# Single edits to a nanobody against an Aliidiomarina Spx/MgsR family regulator

Target, an Spx/MgsR family transcriptional regulator from Aliidiomarina (possibly a single domain of it): MTTVVFGIKNCDSVKKARRWLEQHDIAYEFSDFRDEQPNRERIHSWIEIVGLDTLVNKRSTTFRQLTPEQQQAQDIETWVELIEQQPTLIKRPLLKHDGRLTCGFKPAVYEDLFNV

Starting nanobody (VHH): QVQLVESGGGSVQAGGSLRLSCAASGRTDGIYAMAWFRQAPGKERENVAVINEDGDPKYYAESVKGRFTISRDNAKNTVYLQMNSLKPEDTAVYYCAATEDDDGEYYRREYYFYWGQGTQVTVSS

Here is the predicted structure of the unmutated complex.
């Protein structure tokens, strides 16, 4: 079973999630979006699993810098392109565990995912 | 909108202390992090210290570690910067800033959406 945390290493929420995993002795890999940019196929898969409203962080600085037209886009292919160019649109951390995918860090969600 | 008002600036001799305050008002329930920045004449504005919504300090500039302490009083929606052992190079306009971005790298200036007018701190030899 592979557990992967995606995000930006210096983001507070990512640090909190990694600490939680370490405190519970859960092995995981960390993938920083600035080092390992997700490709279009991966982004498409993430949108299909969690949906655009969950994956895209509308509170992010990256989202605020989009044009109004981009912010209001409805089609998946436009968002795949935007996210590929600017992965900081993704709500962090993105956790992949045993075929499940979550955005953001909440201890209760992680407790359910890992049966602790 | 969010309004930020700084106070507590002034002149002090080297080795002295000052305490800056930043009162936040307006729609403050969306604020995730608050920070102090400073700008000396002829220099770019630099981050000094950051505190998150839980009251945890998240960043100090290397030049101020051990001398400056950021804190907050949630009941008053106020953030403080305690500045001890002040040096002439601490002379600057100090700005309070706030962000709603809950995923940011908060030491970076571009992550801050709201800014105060600034308060002058002058440290003489």
């Amino acid at each position: 079973m592979t557990t992967v945390v995606f995000g930006i290493k210096n983001c507070d929420s990512v640090k909190k999630a990694r600490r939680w995993l370490e405190q519970h002795d859960i092995a995981y890999e960390f993938s920083d979006f600035r080092d390992e940019q997700p490709n279009r196929e991966r982004i498409h898969s993430w949108i299909e699993i969690v949906g655009l409203d969950t994956l895209v962080n509308k509170r992010s600085t990256t989202f605020r810098q989009l044009t109004p037209e981009q912010q209001q886009a409805q089609d998946i292919e436009t968002w795949v392109e935007l996210i590929e160019q600017q992965p900081t649109l993704i709500k962090r951390p993105l956790l992949k565990h045993d075929g499940r995918l979550t955005c953001g860090f909440k201890p209760a969600v992680y407790e359910d995912l890992f049966n602790v | 909108q969010v309004q930020l008002v700084e106070s507590g600036g002034g002149s002090v001799q080297a080795g002295g202390s000052l305490r800056l305050s930043c009162a936040a008002s307006g729609r403050t329930d969306g604020i995730y992090a608050m920070a102090w920045f400073r700008q000396a004449p002829g220099k770019e504005r630099e981050n000094v210290a950051v505190i998150n919504e839980d009251g945890d300090p998240k960043y100090y500039a290397e030049s101020v570690k051990g001398r400056f302490t950021i804190s907050r009083d949630n009941a008053k929606n106020t953030v403080y910067l305690q500045m001890n052992s002040l040096k002439p190079e601490d002379t600057a306009v100090y700005y309070c800033a706030a962000t709603e971005d809950d995923d940011g790298e908060y030491y970076r200036r571009e992550y801050y959406f709201y800014w105060g007018q600034g308060t002058q701190v002058t440290v003489s030899s």

Residues were numbered sequentially along each chain, without an antibody numbering scheme. The site on the target comprised helical residues D12, S13, K16, T61 and R64, and loop residues I8, N10, C11, R34, N57, R59, S60, I90, K91 and R92. It was polar and largely basic, with D12 as its acidic residue.

The starting nanobody engaged it mainly through CDR3, where the acidic residues E100, D101, D102, D103 and E105 met the target's basic and hydroxyl groups, and aromatic side chains lay against target D12, T61 and R64. CDR1 and CDR2 added contacts with target R59 and D12.

All structures were predicted, and every binding outcome was computed from those models rather than measured. Each mutant carried one edit and was compared with the parent, the best design up to that point.

## 1. Y107->M

The edit replaced a CDR3 tyrosine that only grazed target N10 with a flexible methionine. The mutant ranked far worse than the parent and was discarded. It could not be placed reliably on the target, and the tyrosine's marginal contact did not explain so large a drop.

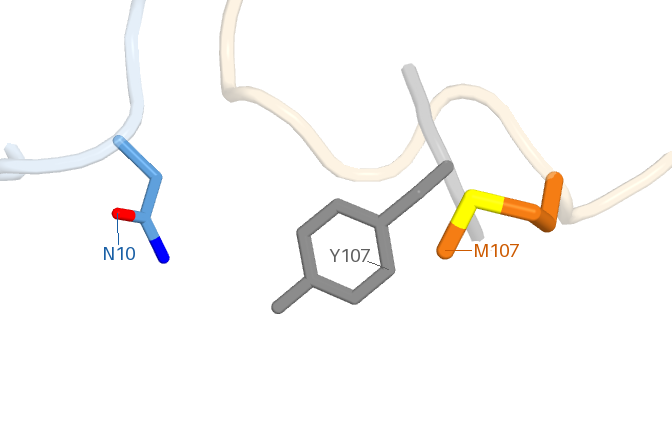
Y107->M near target N10, with the old side chain in gray, the new one in orange and target residues in blue. Each close-up shows one of several predicted models, with close polar atoms joined by dashes; the text counts only contacts that most of the models share.

## 2. G30->E

G30, in CDR1, hydrogen-bonded through its backbone to target R59. Glutamate at this position was expected to reduce affinity, and the edit was not kept.

Despite its complementary charge, E30 only brushed R59, and the backbone bond disappeared. Binder D102 also lost its hydrogen bond to target N57 and its close fit against R59, while binder K58 stopped resting against target D12. New contacts from binder Y32 and N52 to target D12, and from binder E53 to target K16, did not compensate. Glycine may have permitted a backbone geometry that suited the area around R59.

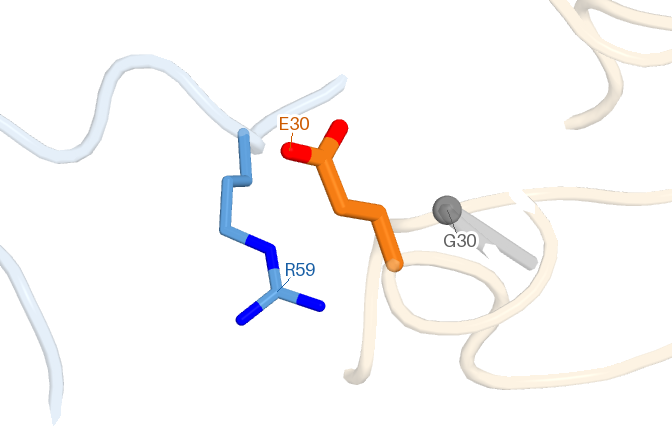
G30->E beside target R59.

## 3. F113->L

The ring of F113, in CDR3, lay against target T61 and R64. With leucine in its place, the mutant underperformed by a wide margin in silico and was set aside. No dependable binding mode emerged. Leucine is hydrophobic but smaller and not flat, so it probably could not cover the threonine and arginine as a ring did.

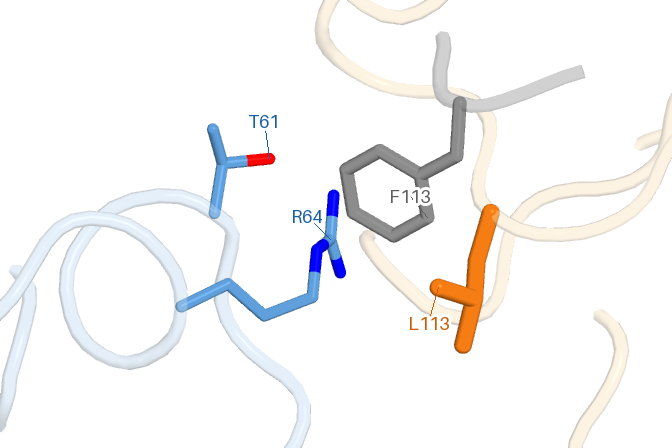
F113->L with target T61 and R64.

## 4. D102->V

D102, in CDR3, formed salt bridges with target R59 and K91, rested against R59 and hydrogen-bonded to N57. The valine mutant was predicted to bind much more weakly, so aspartate stayed. The model gave no trustworthy arrangement of the complex. Valine offers neither charge nor side-chain hydrogen bonding, and it presumably left this basic, polar cluster without a partner.

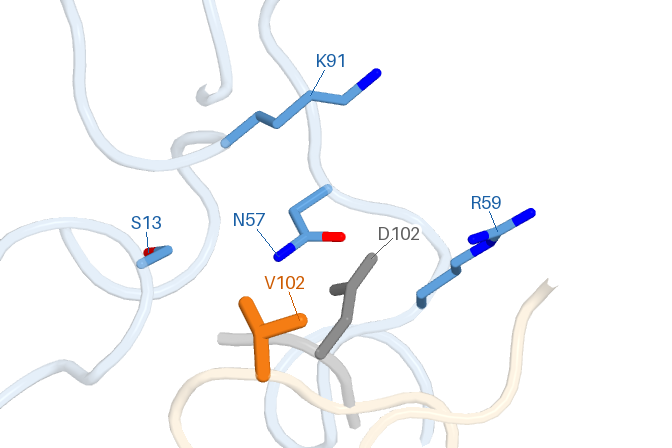
D102->V among target S13, N57, R59 and K91.

## 5. F113->W

This edit put a larger ring in place of the CDR3 phenylalanine that contacted target T61 and R64. The mutant outperformed the parent in silico and became the new parent.

W113 preserved both contacts and added a hydrogen bond to T61, which an indole NH can provide and a phenyl ring cannot. Elsewhere, binder Y32 gained a hydrogen bond to target K16, and binder D103 moved closer to target S13 while giving up a bond to the R92 backbone. The salt bridge from binder E100 to target R64 was lost, as was the snug contact of binder K58 with target D12. Taken with the leucine result, this suggested a preference for a broad aromatic face, ideally with a hydrogen-bond donor.

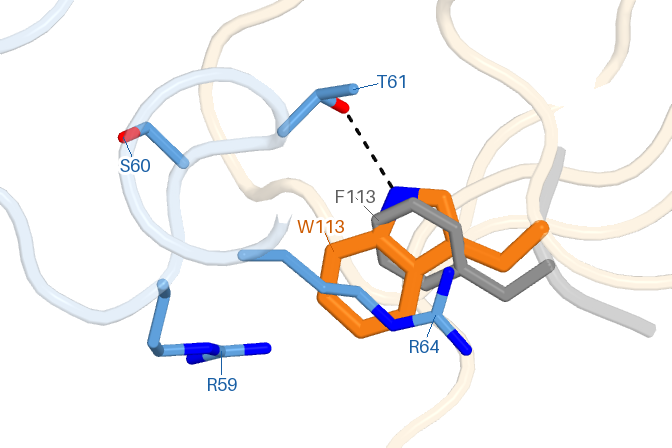
F113->W alongside target R59, S60, T61 and R64.

## 6. Y106->N

Y106, in CDR3, leaned against target D12 and was exchanged for the small, polar asparagine. The edit was expected to reduce affinity sharply and was rejected. The position of the nanobody on the target became uncertain. The tyrosine ring probably supplied a contact surface, and perhaps support for the loop, that asparagine was too small to match.

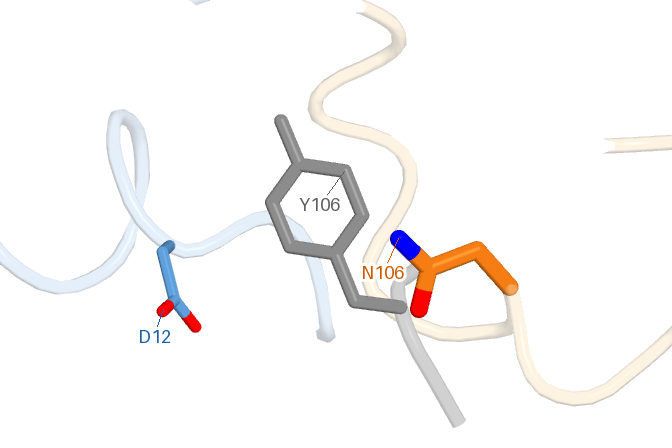
Y106->N next to target D12.

## 7. D54->N

D54, in CDR2, made only glancing contact with target K16, and asparagine removed its charge while keeping its shape. The mutant ranked about level with the parent, which was retained. N54 had no persistent contact with the target, and binder Y32 lost its hydrogen bond to target D12. The charge at position 54 apparently contributed little in this parent.

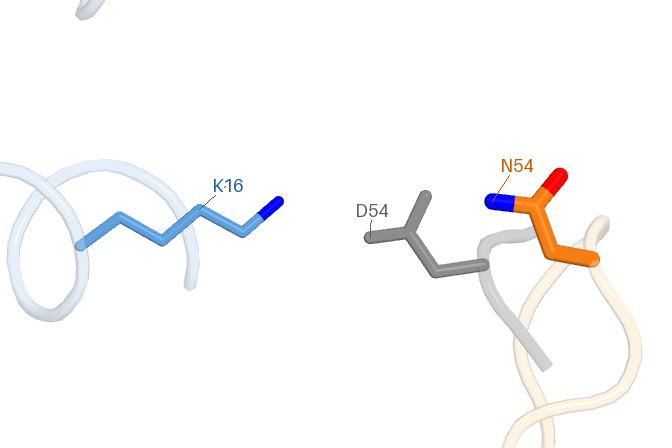
D54->N near target K16.

## 8. N52->D

N52, also in CDR2, sat at the fringe of target D12 and K16. Converting it to aspartate left predicted affinity essentially unchanged, and the edit was not adopted.

Binder D52 did not engage the target consistently. Binder Y32 lost its hydrogen bonds to target D12 and K16, and binder D102 lost its salt bridge to target R59. The contacts did not explain why these losses had so little effect.

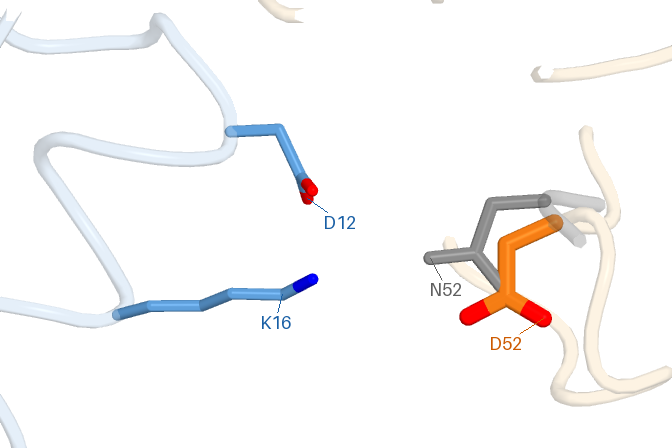
N52->D with target D12 and K16.

## 9. K58->I

K58, in CDR2, had formed a salt bridge with target D12 in the starting design, but in the current parent it only skimmed D12 and K16. The isoleucine mutant was predicted to bind far more tightly and took over as the parent, now carrying both W113 and I58.

I58 settled against target D12, as did binder Y32, and binder N52 gained a hydrogen bond to the same residue. Binder D103 gained a hydrogen bond to target N57, although it lost some contact with S13 and a salt bridge with R92. A compact, branched side chain may have fitted the helix surface better than a mobile lysine that was no longer paired. Removing a positive charge near target K16 could also have helped.

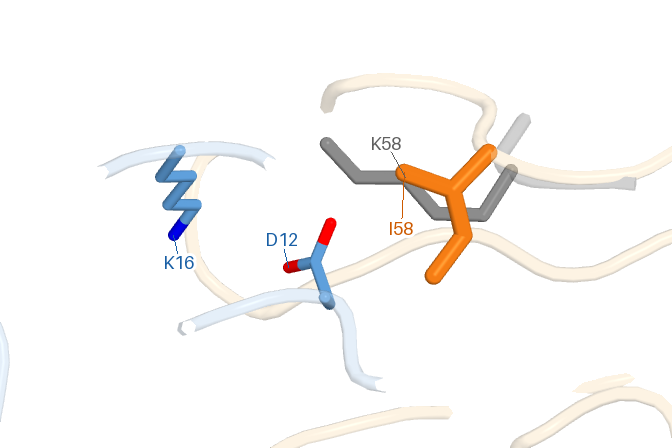
K58->I beside target D12 and K16.

## 10. D103->W

D103, in CDR3, hydrogen-bonded to target S13 and N57 and formed a salt bridge with K91. It also nestled against target R92, with hydrogen bonds involving the backbone of each residue. Tryptophan here ranked far below the parent and was not carried forward. No credible complex was obtained. The bulky, neutral ring probably did not fit this polar pocket and could not replace the carboxylate's interactions.

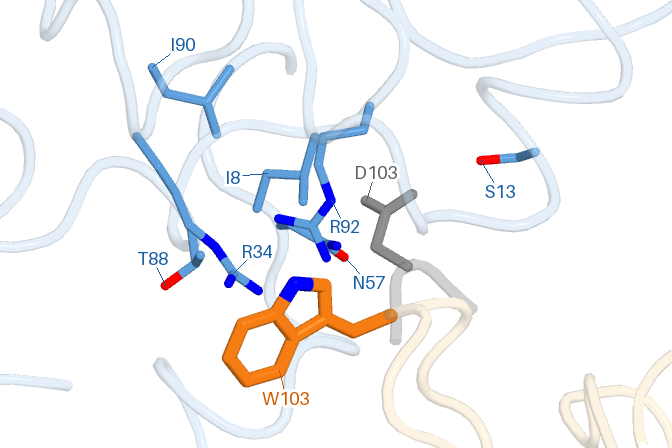
D103->W amid target I8, S13, R34, N57, T88, I90 and R92.

## 11. R108->K

R108, in CDR3, held a positive charge near the similarly charged target R34. In silico, the lysine mutant performed about as well as the parent and did not replace it. K108 remained near R34, so any repulsion presumably persisted.

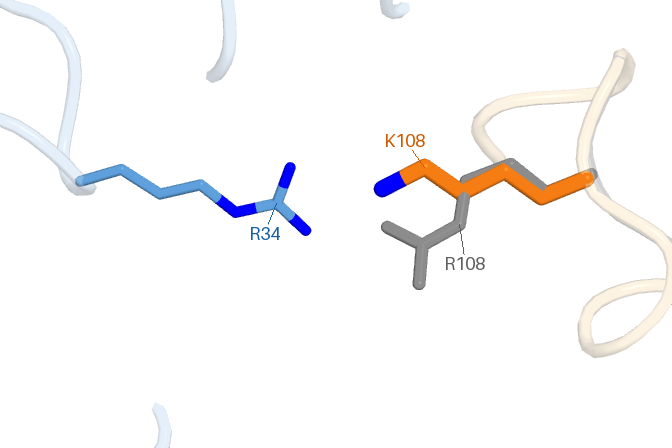
R108->K near target R34.

## 12. N52->E

In this parent, CDR2 residue N52 hydrogen-bonded to target D12. Glutamate was expected to make little difference to affinity, and asparagine was kept.

E52 reached target K16 to form a salt bridge, but also brought its negative charge near D12. Binder D54 lost its own salt bridge to K16, and binder Y32 lost its hydrogen bond and close contact with D12, while binder G104 gained a main-chain hydrogen bond with the D12 backbone. Gains and losses seemed to cancel. As with aspartate earlier, an acid facing both D12 and K16 offered no net advantage.

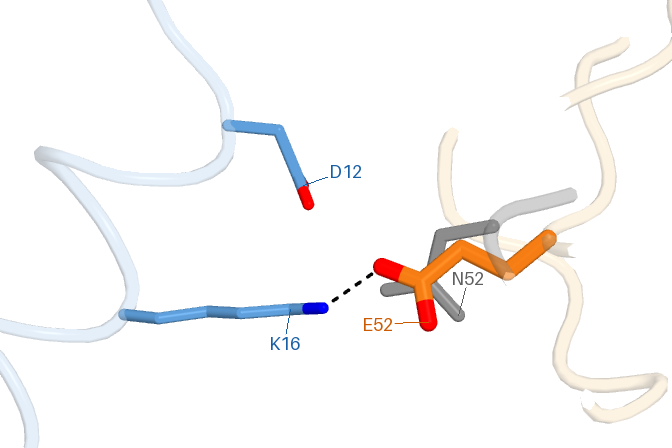
N52->E with target D12 and K16.

## 13. Y107->V

Y107, in CDR3, now rested against target N10, and the edit shortened it to valine. The mutant ranked much the same as the parent, which stayed in place.

V107 made no lasting target contact, and binder Y32 and I58 loosened from target D12. In exchange, binder G104 formed a main-chain bond with D12, binder E105 contacted target C11 and binder W113 lay against target T61. A ring at position 107 therefore appeared dispensable in this parent. Methionine had been tried before W113 and I58 were present, so its poor result might have reflected either the side chain or the background.

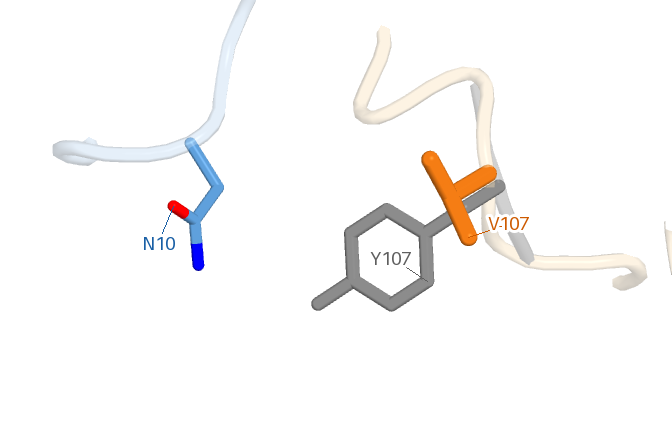
Y107->V beside target N10.

## 14. R108->M

Methionine replaced the CDR3 arginine that lay near target R34, removing its charge. The mutant was predicted to bind about as tightly as the parent and was not taken forward. M108 made no regular contact with the target. Since neither keeping nor removing the charge mattered, repulsion from R34 was probably minor.

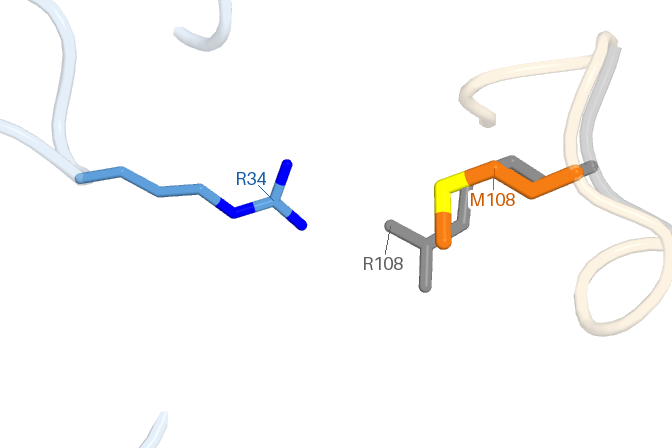
R108->M near target R34.

## 15. Y107->W

The CDR3 tyrosine lying against target N10 was enlarged to tryptophan. This mutant neither outperformed nor underperformed appreciably in silico, and the parent was retained. W107 made only light contact with N10, and binder E105 no longer rested against that residue. With valine also tolerated, side-chain size here seemed to matter little in this parent.

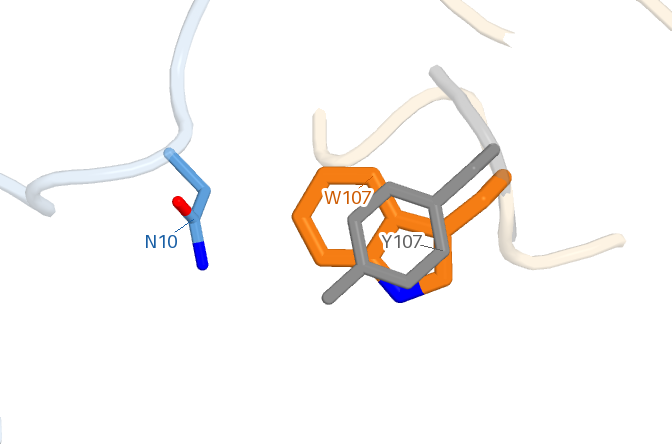
Y107->W next to target N10.

## The best design and the target's preferences

The best design combined F113->W and K58->I. It ranked far better than the starting nanobody, and its interface was predicted with confidence.

Final sequence: QVQLVESGGGSVQAGGSLRLSCAASGRTDGIYAMAWFRQAPGKERENVAVINEDGDPIYYAESVKGRFTISRDNAKNTVYLQMNSLKPEDTAVYYCAATEDDDGEYYRREYYWYWGQGTQVTVSS

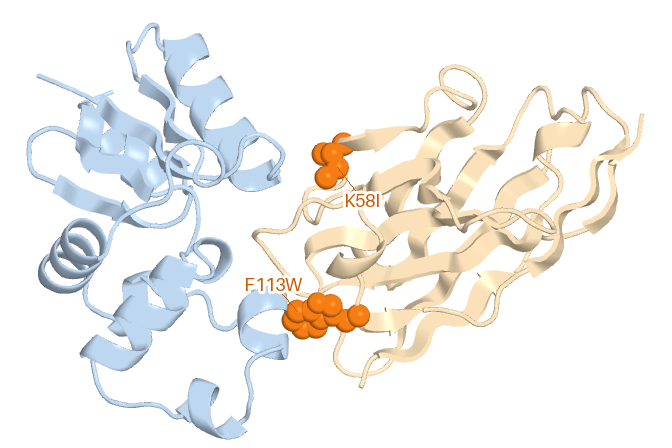
The whole final complex, with the target in pale blue, the binder in pale orange and the side chains that differ from the start as orange spheres.

The predictions favored an acidic CDR3 core, with binder D102 and D103 serving target S13, N57, R59, K91 and R92. Binder D101 at target S60 and T61, and binder E105 at target R34, extended this network, although neither was edited. Around the core, the models preferred a large aromatic at binder position 113, with tryptophan lying against target R59 and R64 and hydrogen-bonding to T61. Target D12 was best met by uncharged side chains that fitted closely against it, namely binder I58 and Y106, supported by hydrogen bonds from Y32 and N52. Glycine was favored over glutamate at binder position 30, where the backbone bonded to target R59.

The predictions argued against hydrophobic replacements for binder D102 or D103 and against trading the rings at 106 or 113 for smaller side chains. Adding an acid near a basic target residue was not enough by itself, as binder positions 30 and 52 showed. The edits tried at binder positions 52, 54 and 108 made little computed difference. Position 107 tolerated valine and tryptophan in the improved background, but methionine fared very poorly in the starting one and warranted caution.